The target is the damage-inducible protein DinB from Bacillales.

Target sequence: MNDTLELFRYHVWANKRVFDHLKKLPDDLYRRPLKSVFPTISDALAHIYSVDNTWISIMFHESPEDIYAAMTSSREEANDATLDAFEAYFDKIAARYEEFILNHQSDLETISEYPLKFGVLRANYNDLIRHVVNHGTYHRGNITAMLRQMGYEGISTDYGFYLFELKR

Starting minibinder sequence: SKLTPEELKALTISEMRALSKTLEGKRMLINAMIETAEQIGSKALAAFYKKMRGLVESEEFDTFIDLYIDGQQ

A model of the two together, with the target as the first chain:
């Protein structure tokens, strides 16, 4: 079966848990400044969103100009987004990833070359999607820490909890 | 002065942000980025960075360099 699609669906589930939790908290918390790895929780979400958009553009072998446009466009969307709007933006990019994975199932292990800012990356689509999921997981940990720093409960987005919910 | 590709690769996020606050620092960064793109053989990336160098005094460049630095996280 397609392990890459399962892993990406974890990323979607984990992001949804963050949004569901934030909706239960004071409306201003999302943009409340603090001295942390990001200035606000909305900035942390914007970073995850921007990186998700950047990597799908890279996987499509878009030009440097188009990759940059994906980065700037996604950051501009995030700047004034309400929590509900931002959740919808994550739903939209998630649908794009799932369609990509389903359309490229025969190619997921094919190595390609990506001339990026640090050099030529040689990777397959499984590697890149694994990076996207790991990057999101890393920064959701930052969000949990930021919530606790502000005196609120964090959320667990642990992969193990996802597996419990998949309990068939 | 001049920033080599090796020196660019070794910079921390904080060091890059400090450089990006001045015109001279921005020029050092973009010139090193162009040289790096040329060393890896990407004409497309080098051309894009040269286009951005032409905008180095603009708000567009400031957005570009901030996103480049943020992408290191």
């Amino acid at each position: 079966m397609n392990d890459t699609l399962e892993l990406f669906r974890y990323h979607v589930w984990a992001n949804k848990r963050v949004f569901d939790h934030l909706k239960k908290l004071p409306d201003d918390l999302y943009r409340r400044p603090l001295k942390s790895v990001f200035p606000t929780i909305s900035d942390a979400l914007a970073h995850i969103y921007s990186v998700d958009n950047t990597w799908i553009s890279i996987m499509f072998h878009e030009s440097p100009e188009d990759i940059y446009a994906a980065m700037t466009s996604s950051r501009e969307e995030a700047n004034d987004a309400t929590l509900d709007a931002f959740e919808a933006y994550f739903d939209k990019i998630a649908a794009r990833y799932e369609e990509f994975i389903l359309n490229h199932q025969s190619d997921l292990e094919t190595i390609s070359e990506y001339p990026l800012k640090f050099g030529v990356l040689r990777a397959n689509y499984n590697d890149l999607i694994r990076h996207v999921v790991n990057h999101g997981t890393y920064h959701r940990g930052n969000i949990t820490a930021m919530l606790r720093q502000m005196g609120y409960e964090g959320i667990s987005t642990d992969y193990g909890f996802y597996l419990f919910e998949l309990k068939r | 002065s001049k920033l080599t590709p090796e020196e660019l690769k070794a910079l921390t996020i904080s060091e890059m942000r400090a450089l990006s606050k001045t015109l001279e620092g921005k020029r050092m960064l973009i010139n090193a980025m162009i040289e790096t793109a040329e060393q890896i053989g990407s004409k497309a990336l080098a051309a894009f960075y040269k286009k951005m160098r032409g905008l180095v005094e603009s708000e567009e460049f400031d957005t570009f360099i901030d996103l480049y630095i943020d992408g290191q996280q």

All structures and binding outcomes here are predictions from a computed model of the interface, not measurements.

Problem: In the starting design, the first parent, binder Leu67 in helix 5 rests against target Met71, Thr72 and Arg75. What does mutating leucine 67 to aspartate do?

Solution: Predicted affinity is about unchanged, and the parent stays. Asp67 touches target Met71, hydrogen-bonds to target Tyr68 and forms a salt bridge with target Arg75, while binder Asp70 loses its own bridge to that arginine. These gains and losses may cancel.

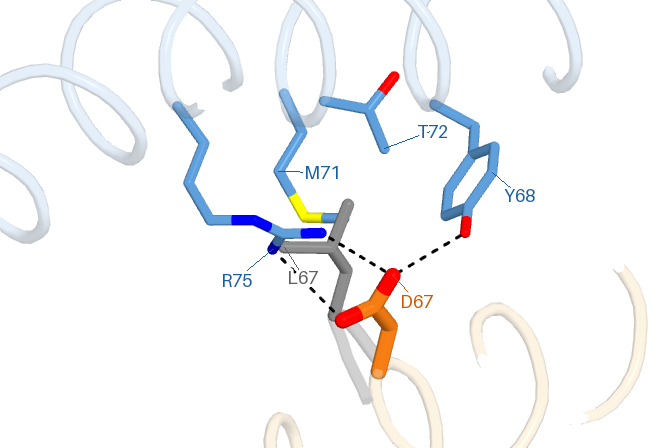
Leucine 67 (gray) to aspartate (orange), with target Tyr68, Met71, Thr72 and Arg75 in blue. The close-ups each come from a single predicted structure, whose polar contacts are dashed; the discussion ignores those that don't recur across predictions.

Problem: Binder Gly71, in helix 5, only grazes target Lys117. How does glycine 71 to methionine fare?

Solution: It is expected to enhance affinity greatly, and this mutant becomes the parent. The methionine lies against target Val51, Thr54 and Met71, probably covering a largely nonpolar patch that glycine cannot reach. Elsewhere, binder Thr36 meets target Phe118, and binder Tyr68 loses a backbone hydrogen bond to target Lys117.

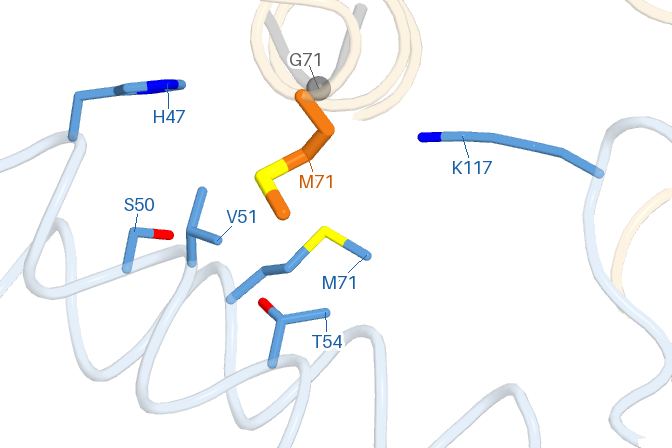
Glycine 71 to methionine, with target Val51, Thr54, Met71 and Lys117.

Problem: Binder Met71 now contacts target Val51, Thr54 and Met71. What follows from methionine 71 to valine?

Solution: The mutation is expected to reduce affinity, so methionine stays. Valine only brushes target His47, Met71 and Lys117. Although nonpolar, it seems too short to reach the patch.

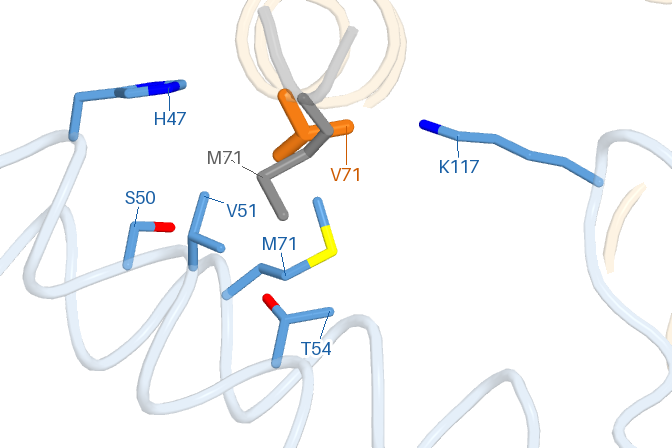
Methionine 71 to valine, with target His47, Val51, Thr54 and Met71.

Problem: Binder Leu67 still sits against target Met71, Thr72 and Arg75. What about leucine 67 to glutamine?

Solution: A large reduction in affinity is expected, and the parent is kept. Gln67 contacts only target Met71. It probably gives up leucine's packing without the compensating salt bridge that aspartate can make.

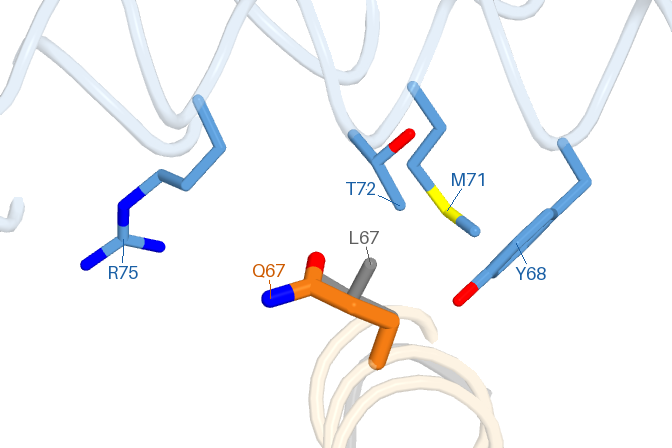
Leucine 67 to glutamine, beside target Tyr68, Met71, Thr72 and Arg75.

Problem: Binder Ile40 in helix 3 contacts target Pro115, Gly119 and Val120, and Tyr49 in helix 4 grazes target Lys117. In binder helix 5, Phe64 touches target Tyr68 and makes a backbone hydrogen bond to it, while Gln72 meets target Phe118. What comes of combining isoleucine 40 to lysine, tyrosine 49 to leucine, phenylalanine 64 to leucine and glutamine 72 to threonine?

Solution: Together they are expected to reduce affinity sharply, and none is kept. The model cannot place this mutant reliably on the target, so contacts cannot explain the loss or single out a mutation.

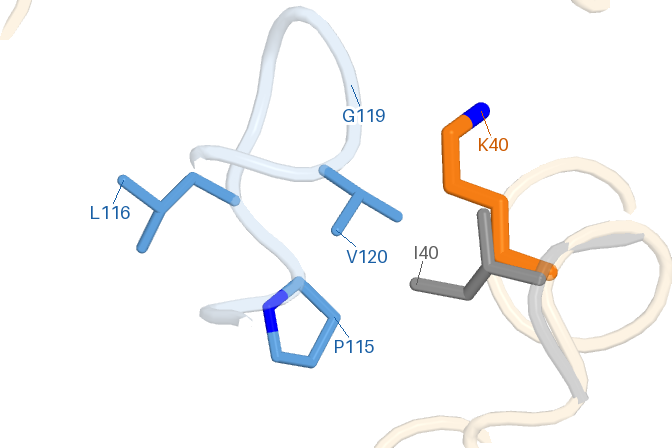
Isoleucine 40 to lysine, with target Pro115, Leu116, Gly119 and Val120.

Problem: Binder Ile40 touches target Pro115, Gly119 and Val120, and Ser42 in the following binder loop touches the same proline. What happens with isoleucine 40 to histidine plus serine 42 to phenylalanine?

Solution: The pair is expected to enhance affinity and passes into the parent. His40 keeps only target Val120, while Phe42 meets target Pro115 and Val120. Binder Leu8 and Lys9 gain backbone hydrogen bonds to target Lys117, as binder Thr36, Leu45 and Tyr68 lose contacts nearby. The binder may settle differently along this stretch, but this mutant alone cannot separate the two mutations.

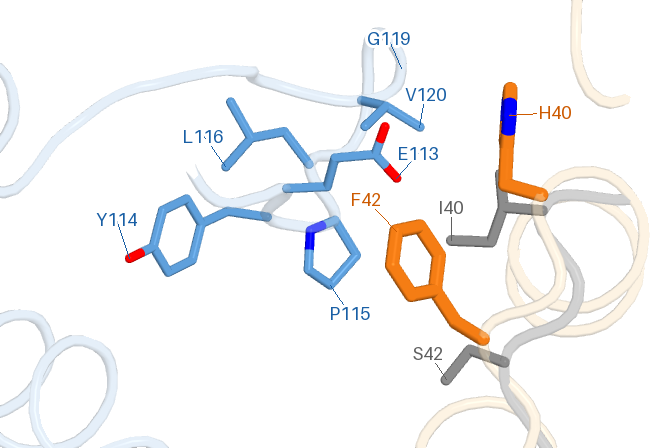
Isoleucine 40 to histidine and serine 42 to phenylalanine, with target Pro115, Gly119 and Val120.

Problem: Binder Met71 lies on target Val51, Thr54 and Met71. What is the effect of methionine 71 to arginine?

Solution: It is expected to reduce affinity greatly and is dropped. Of those partners, arginine retains only Thr54, though binder Leu67 gains contact with target Arg75. Arginine is long enough, but its charge probably suits the nonpolar patch poorly.

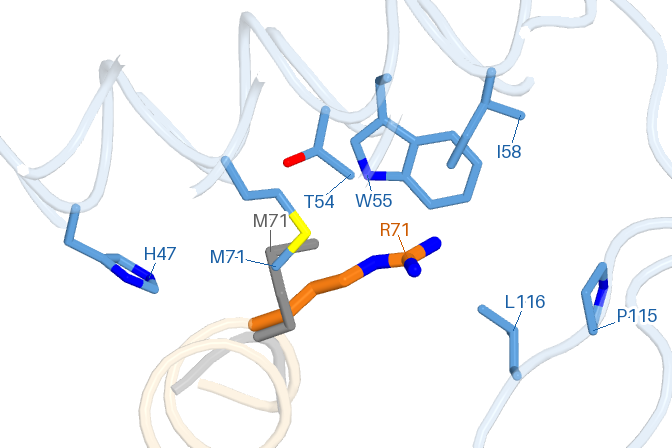
Methionine 71 to arginine, with target Thr54, Trp55, Ile58 and Met71.

Problem: In this parent, binder Leu67 touches target Met71 and Thr72. How does leucine 67 to lysine compare?

Solution: Expected affinity is much reduced, so leucine remains. Lys67 contacts target Met71 and Arg75 and loses Thr72. Its positive charge lies close to the arginine's, so repulsion likely adds to the cost of removing leucine.

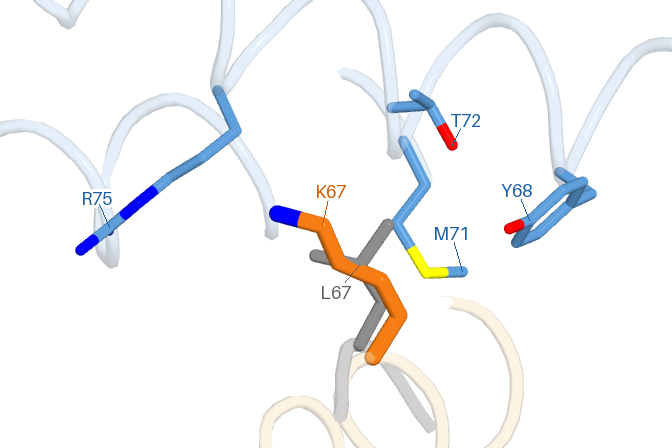
Leucine 67 to lysine, beside target Met71, Thr72 and Arg75.

Problem: Binder Ala44, in helix 4, rests on target Pro64. Does alanine 44 to glutamate matter?

Solution: Affinity is expected to stay about level, and the parent is unchanged. Glu44 touches the same proline and finds no new partner, which suggests that its charged tip adds little.

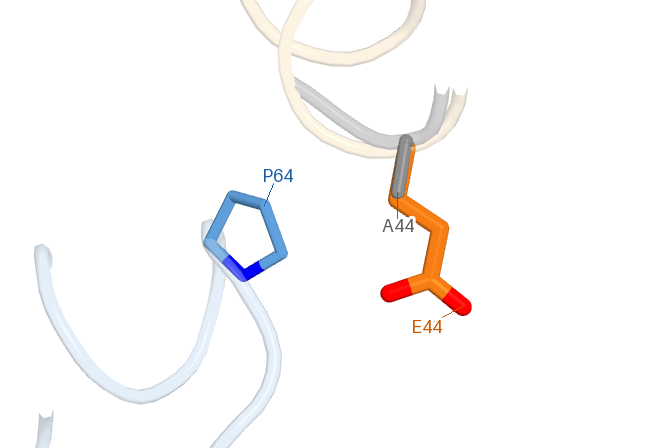
Alanine 44 to glutamate, next to target Pro64.

Problem: Binder Lys9 in helix 1 touches target Phe118 and makes a backbone hydrogen bond to target Lys117. Binder Phe48 in helix 4 covers target Pro64, Glu65 and Tyr68. What do lysine 9 to tyrosine and phenylalanine 48 to alanine do together?

Solution: They are expected to reduce affinity greatly, and both are discarded. Tyr9 preserves the lysine's contacts, whereas Ala48 scarcely reaches target Pro64 and Glu65. A backbone hydrogen bond to target Tyr68 also shifts from binder Phe64 to Glu60. Losing the Phe48 ring is a plausible cause, though neither mutation is tested alone.

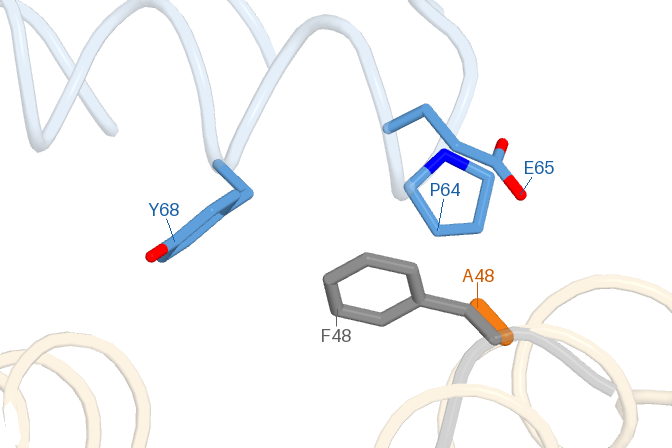
Phenylalanine 48 to alanine, with target Pro64, Glu65 and Tyr68.

Problem: Binder Phe42 contacts target Pro115 and Val120. What results from reverting phenylalanine 42 to serine?

Solution: The reversion is expected to enhance affinity, giving a new parent. Ser42 touches only target Pro115. Binder Leu8 and Lys9 lose their backbone hydrogen bonds to target Lys117, but binder Met33 now meets that lysine, and binder Leu8 and Thr36 meet target Phe118. Serine may let the binder sit better around this target loop. The earlier paired gain therefore seems to come from His40.

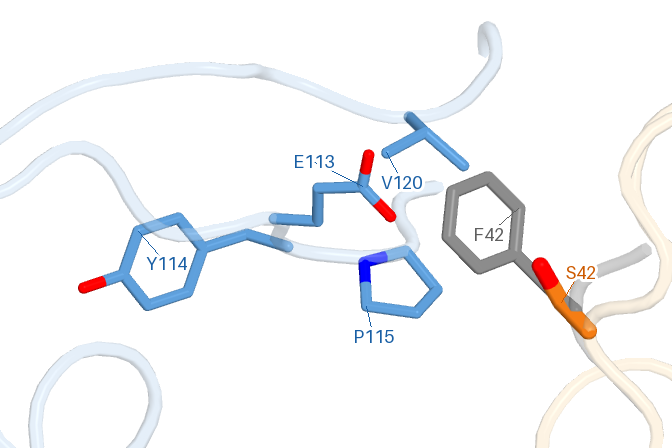
Phenylalanine 42 to serine, with target Glu113, Tyr114, Pro115 and Val120.

Problem: Binder Met16 in helix 2 and Met52 in helix 4 have no lasting target partners. In binder helix 3, Thr36 touches target Phe118 and His40 touches target Val120. How does a mutant with methionine 16 to glutamine, threonine 36 to valine, histidine 40 to isoleucine and methionine 52 to lysine fare?

Solution: Enhanced affinity is expected, and all four mutations enter the parent. Gln16 hydrogen-bonds to target Lys117, Val36 keeps target Phe118, Ile40 spans target Pro115, Gly119 and Val120, and Lys52 reaches target Tyr68. Binder Gln72 trades packing against Lys117 for a hydrogen bond, and binder Tyr49 loses contact with it. The new hydrogen bonds and wider coverage may both help, but no single mutation can be credited.

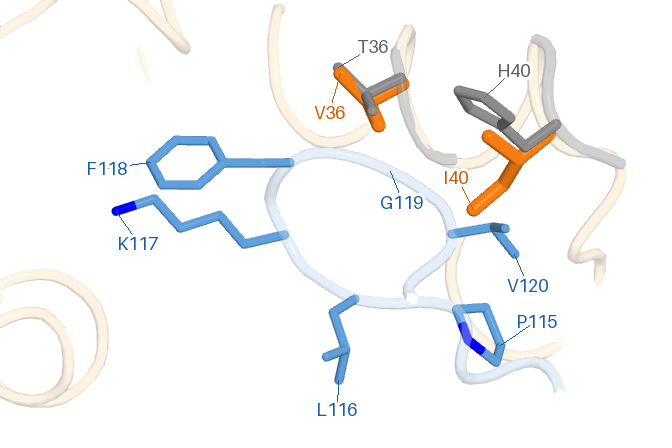
Histidine 40 to isoleucine and threonine 36 to valine, with target Pro115, Phe118, Gly119 and Val120.

Problem: Binder Glu60, in helix 5, makes only glancing contact with target Tyr68. What does glutamate 60 to lysine change?

Solution: Little difference in affinity is expected, and the parent stays. Lys60 is just as peripheral, which may explain why the charge reversal is tolerated, even though binder Gln73 loses a backbone hydrogen bond to target His47.

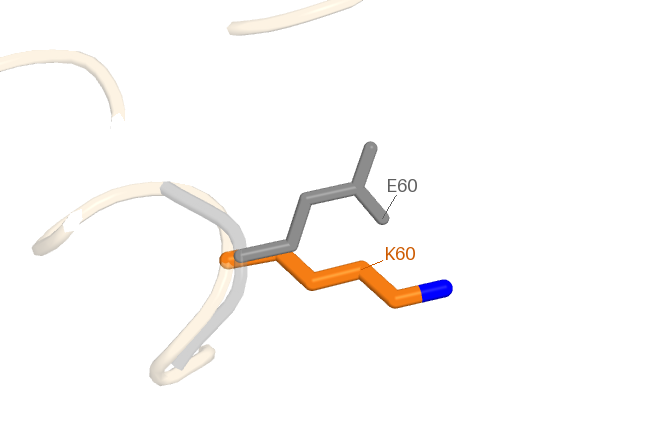
Glutamate 60 to lysine, with no target residue near enough to be drawn.

Problem: Binder Lys9 and Val36 touch target Phe118, binder Ile40 contacts target Pro115, Gly119 and Val120, and binder Asp70 in helix 5 grazes target His47. What follows from lysine 9 to glycine, valine 36 to isoleucine, isoleucine 40 to leucine and aspartate 70 to tyrosine?

Solution: The set is expected to reduce affinity greatly and is not kept. Tyr70 contacts target His47 and Arg75 and hydrogen-bonds to the histidine's backbone. However, Gly9 hardly reaches target Phe118, Ile36 shifts to target Lys117 and Gly119, and Leu40 loses that glycine. Binder Leu8, Gln16 and Met33 also lose their contacts with target Lys117 or Phe118. A disrupted fit around this loop may outweigh the gains.

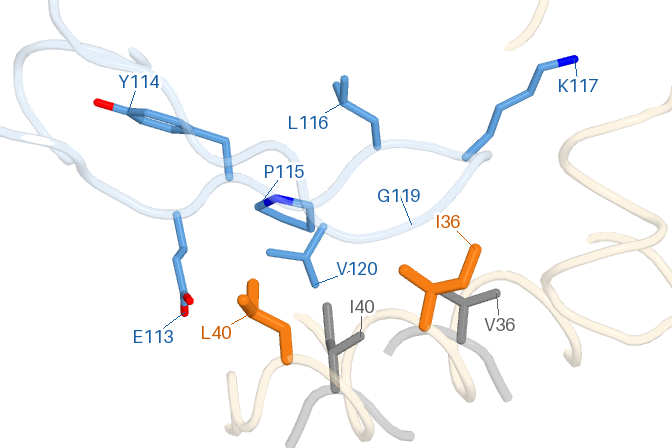
Isoleucine 40 to leucine and valine 36 to isoleucine, with target Pro115, Lys117, Gly119 and Val120.

Problem: Binder Ala44 touches target Pro64, and binder Phe48 covers target Pro64, Glu65 and Tyr68. Binder Glu60 and Asp70 skim target Tyr68 and His47, respectively. What about alanine 44 to threonine, phenylalanine 48 to tyrosine, glutamate 60 to aspartate and aspartate 70 to phenylalanine?

Solution: A large reduction in affinity is expected, so the parent stands. The first three residues keep their partners, and Phe70 contacts target Arg75 and His47, with a backbone hydrogen bond to the latter. These local contacts do not explain the loss. Changes elsewhere may contribute: binder Gln16 and Met33 again let go of target Lys117, and binder Leu45 loses target Pro115.

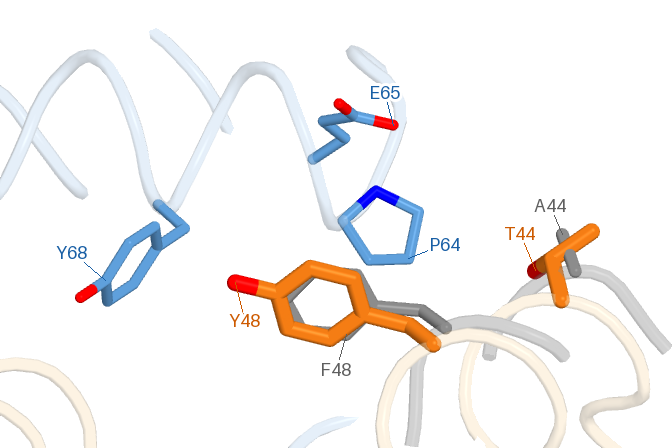
Phenylalanine 48 to tyrosine and alanine 44 to threonine, with target Pro64, Glu65 and Tyr68.

Problem: Binder Leu8 in helix 1 touches target Phe118, binder Ser42 touches target Pro115, and binder Met71 covers target Val51, Thr54 and Met71. The binder's terminal Gln73 meets target Phe38 and makes backbone hydrogen bonds to target His47, His135 and His139. What comes of leucine 8 to isoleucine, serine 42 to valine, methionine 71 to histidine and glutamine 73 to asparagine?

Solution: They are expected to reduce affinity, and the parent is retained. Ile8 and Val42 keep their partners, while His71 stays on the patch and hydrogen-bonds to target Ser50 and Thr54. Asn73 retains only the bond to target His135, and binder Ile40, Leu45 and Gln72 lose some packing. A looser terminus or greater polarity at position 71 could be responsible.

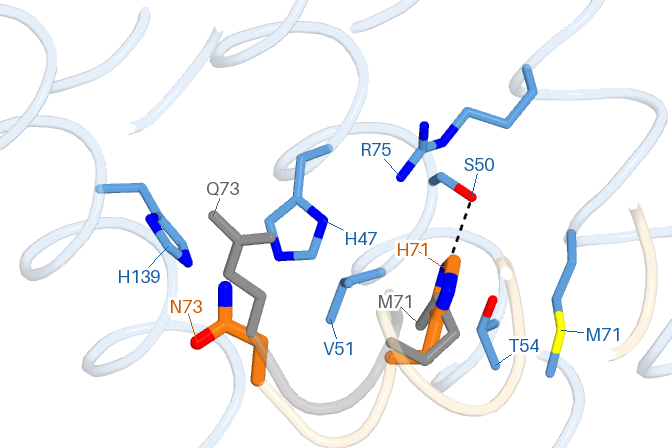
Methionine 71 to histidine and glutamine 73 to asparagine, with target His47, Ser50, Thr54 and His139.

The best design overall carries methionine 16 to glutamine, threonine 36 to valine, methionine 52 to lysine and glycine 71 to methionine, which together are expected to enhance affinity greatly over the start.

Final sequence: SKLTPEELKALTISEQRALSKTLEGKRMLINAMIEVAEQIGSKALAAFYKKKRGLVESEEFDTFIDLYIDMQQ

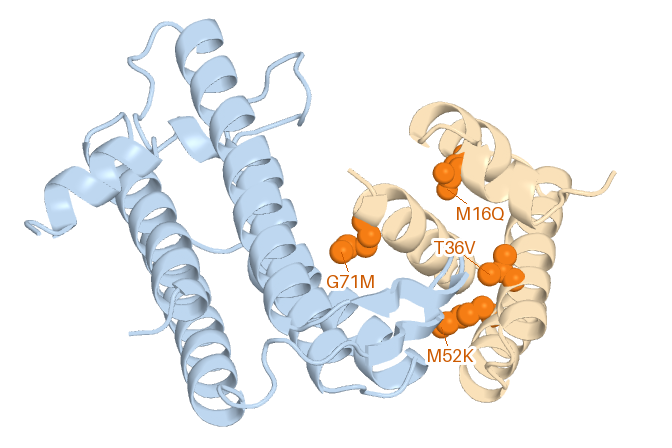
The final complex, with the target pale blue, the binder pale orange and side chains that differ from the start as orange spheres.

Against DinB, the predictions most clearly favor a long, nonpolar side chain at binder position 71, where methionine reaches target Val51, Thr54 and Met71. They favor leucine at binder position 67, although aspartate paired with target Arg75 does about as well in the starting design, and serine over phenylalanine at 42.

With less certainty, since the evidence comes from combined mutations, they favor binder Phe48 over target Pro64, Glu65 and Tyr68, and binder Gln73 near the target's histidines. They also favor enclosing the target stretch from Pro115 to Val120, with nonpolar packing from binder Leu8, Met33, Val36 and Ile40 and hydrogen bonds from binder Gln16 and Gln72. Histidine also serves at 40.

The predictions disfavor glycine, valine or arginine at binder position 71 and glutamine or lysine at 67. Alanine at 48 and aromatic residues at 70 are suspect, though never tested alone, while the charge changes tried at 44 and 60 make little difference.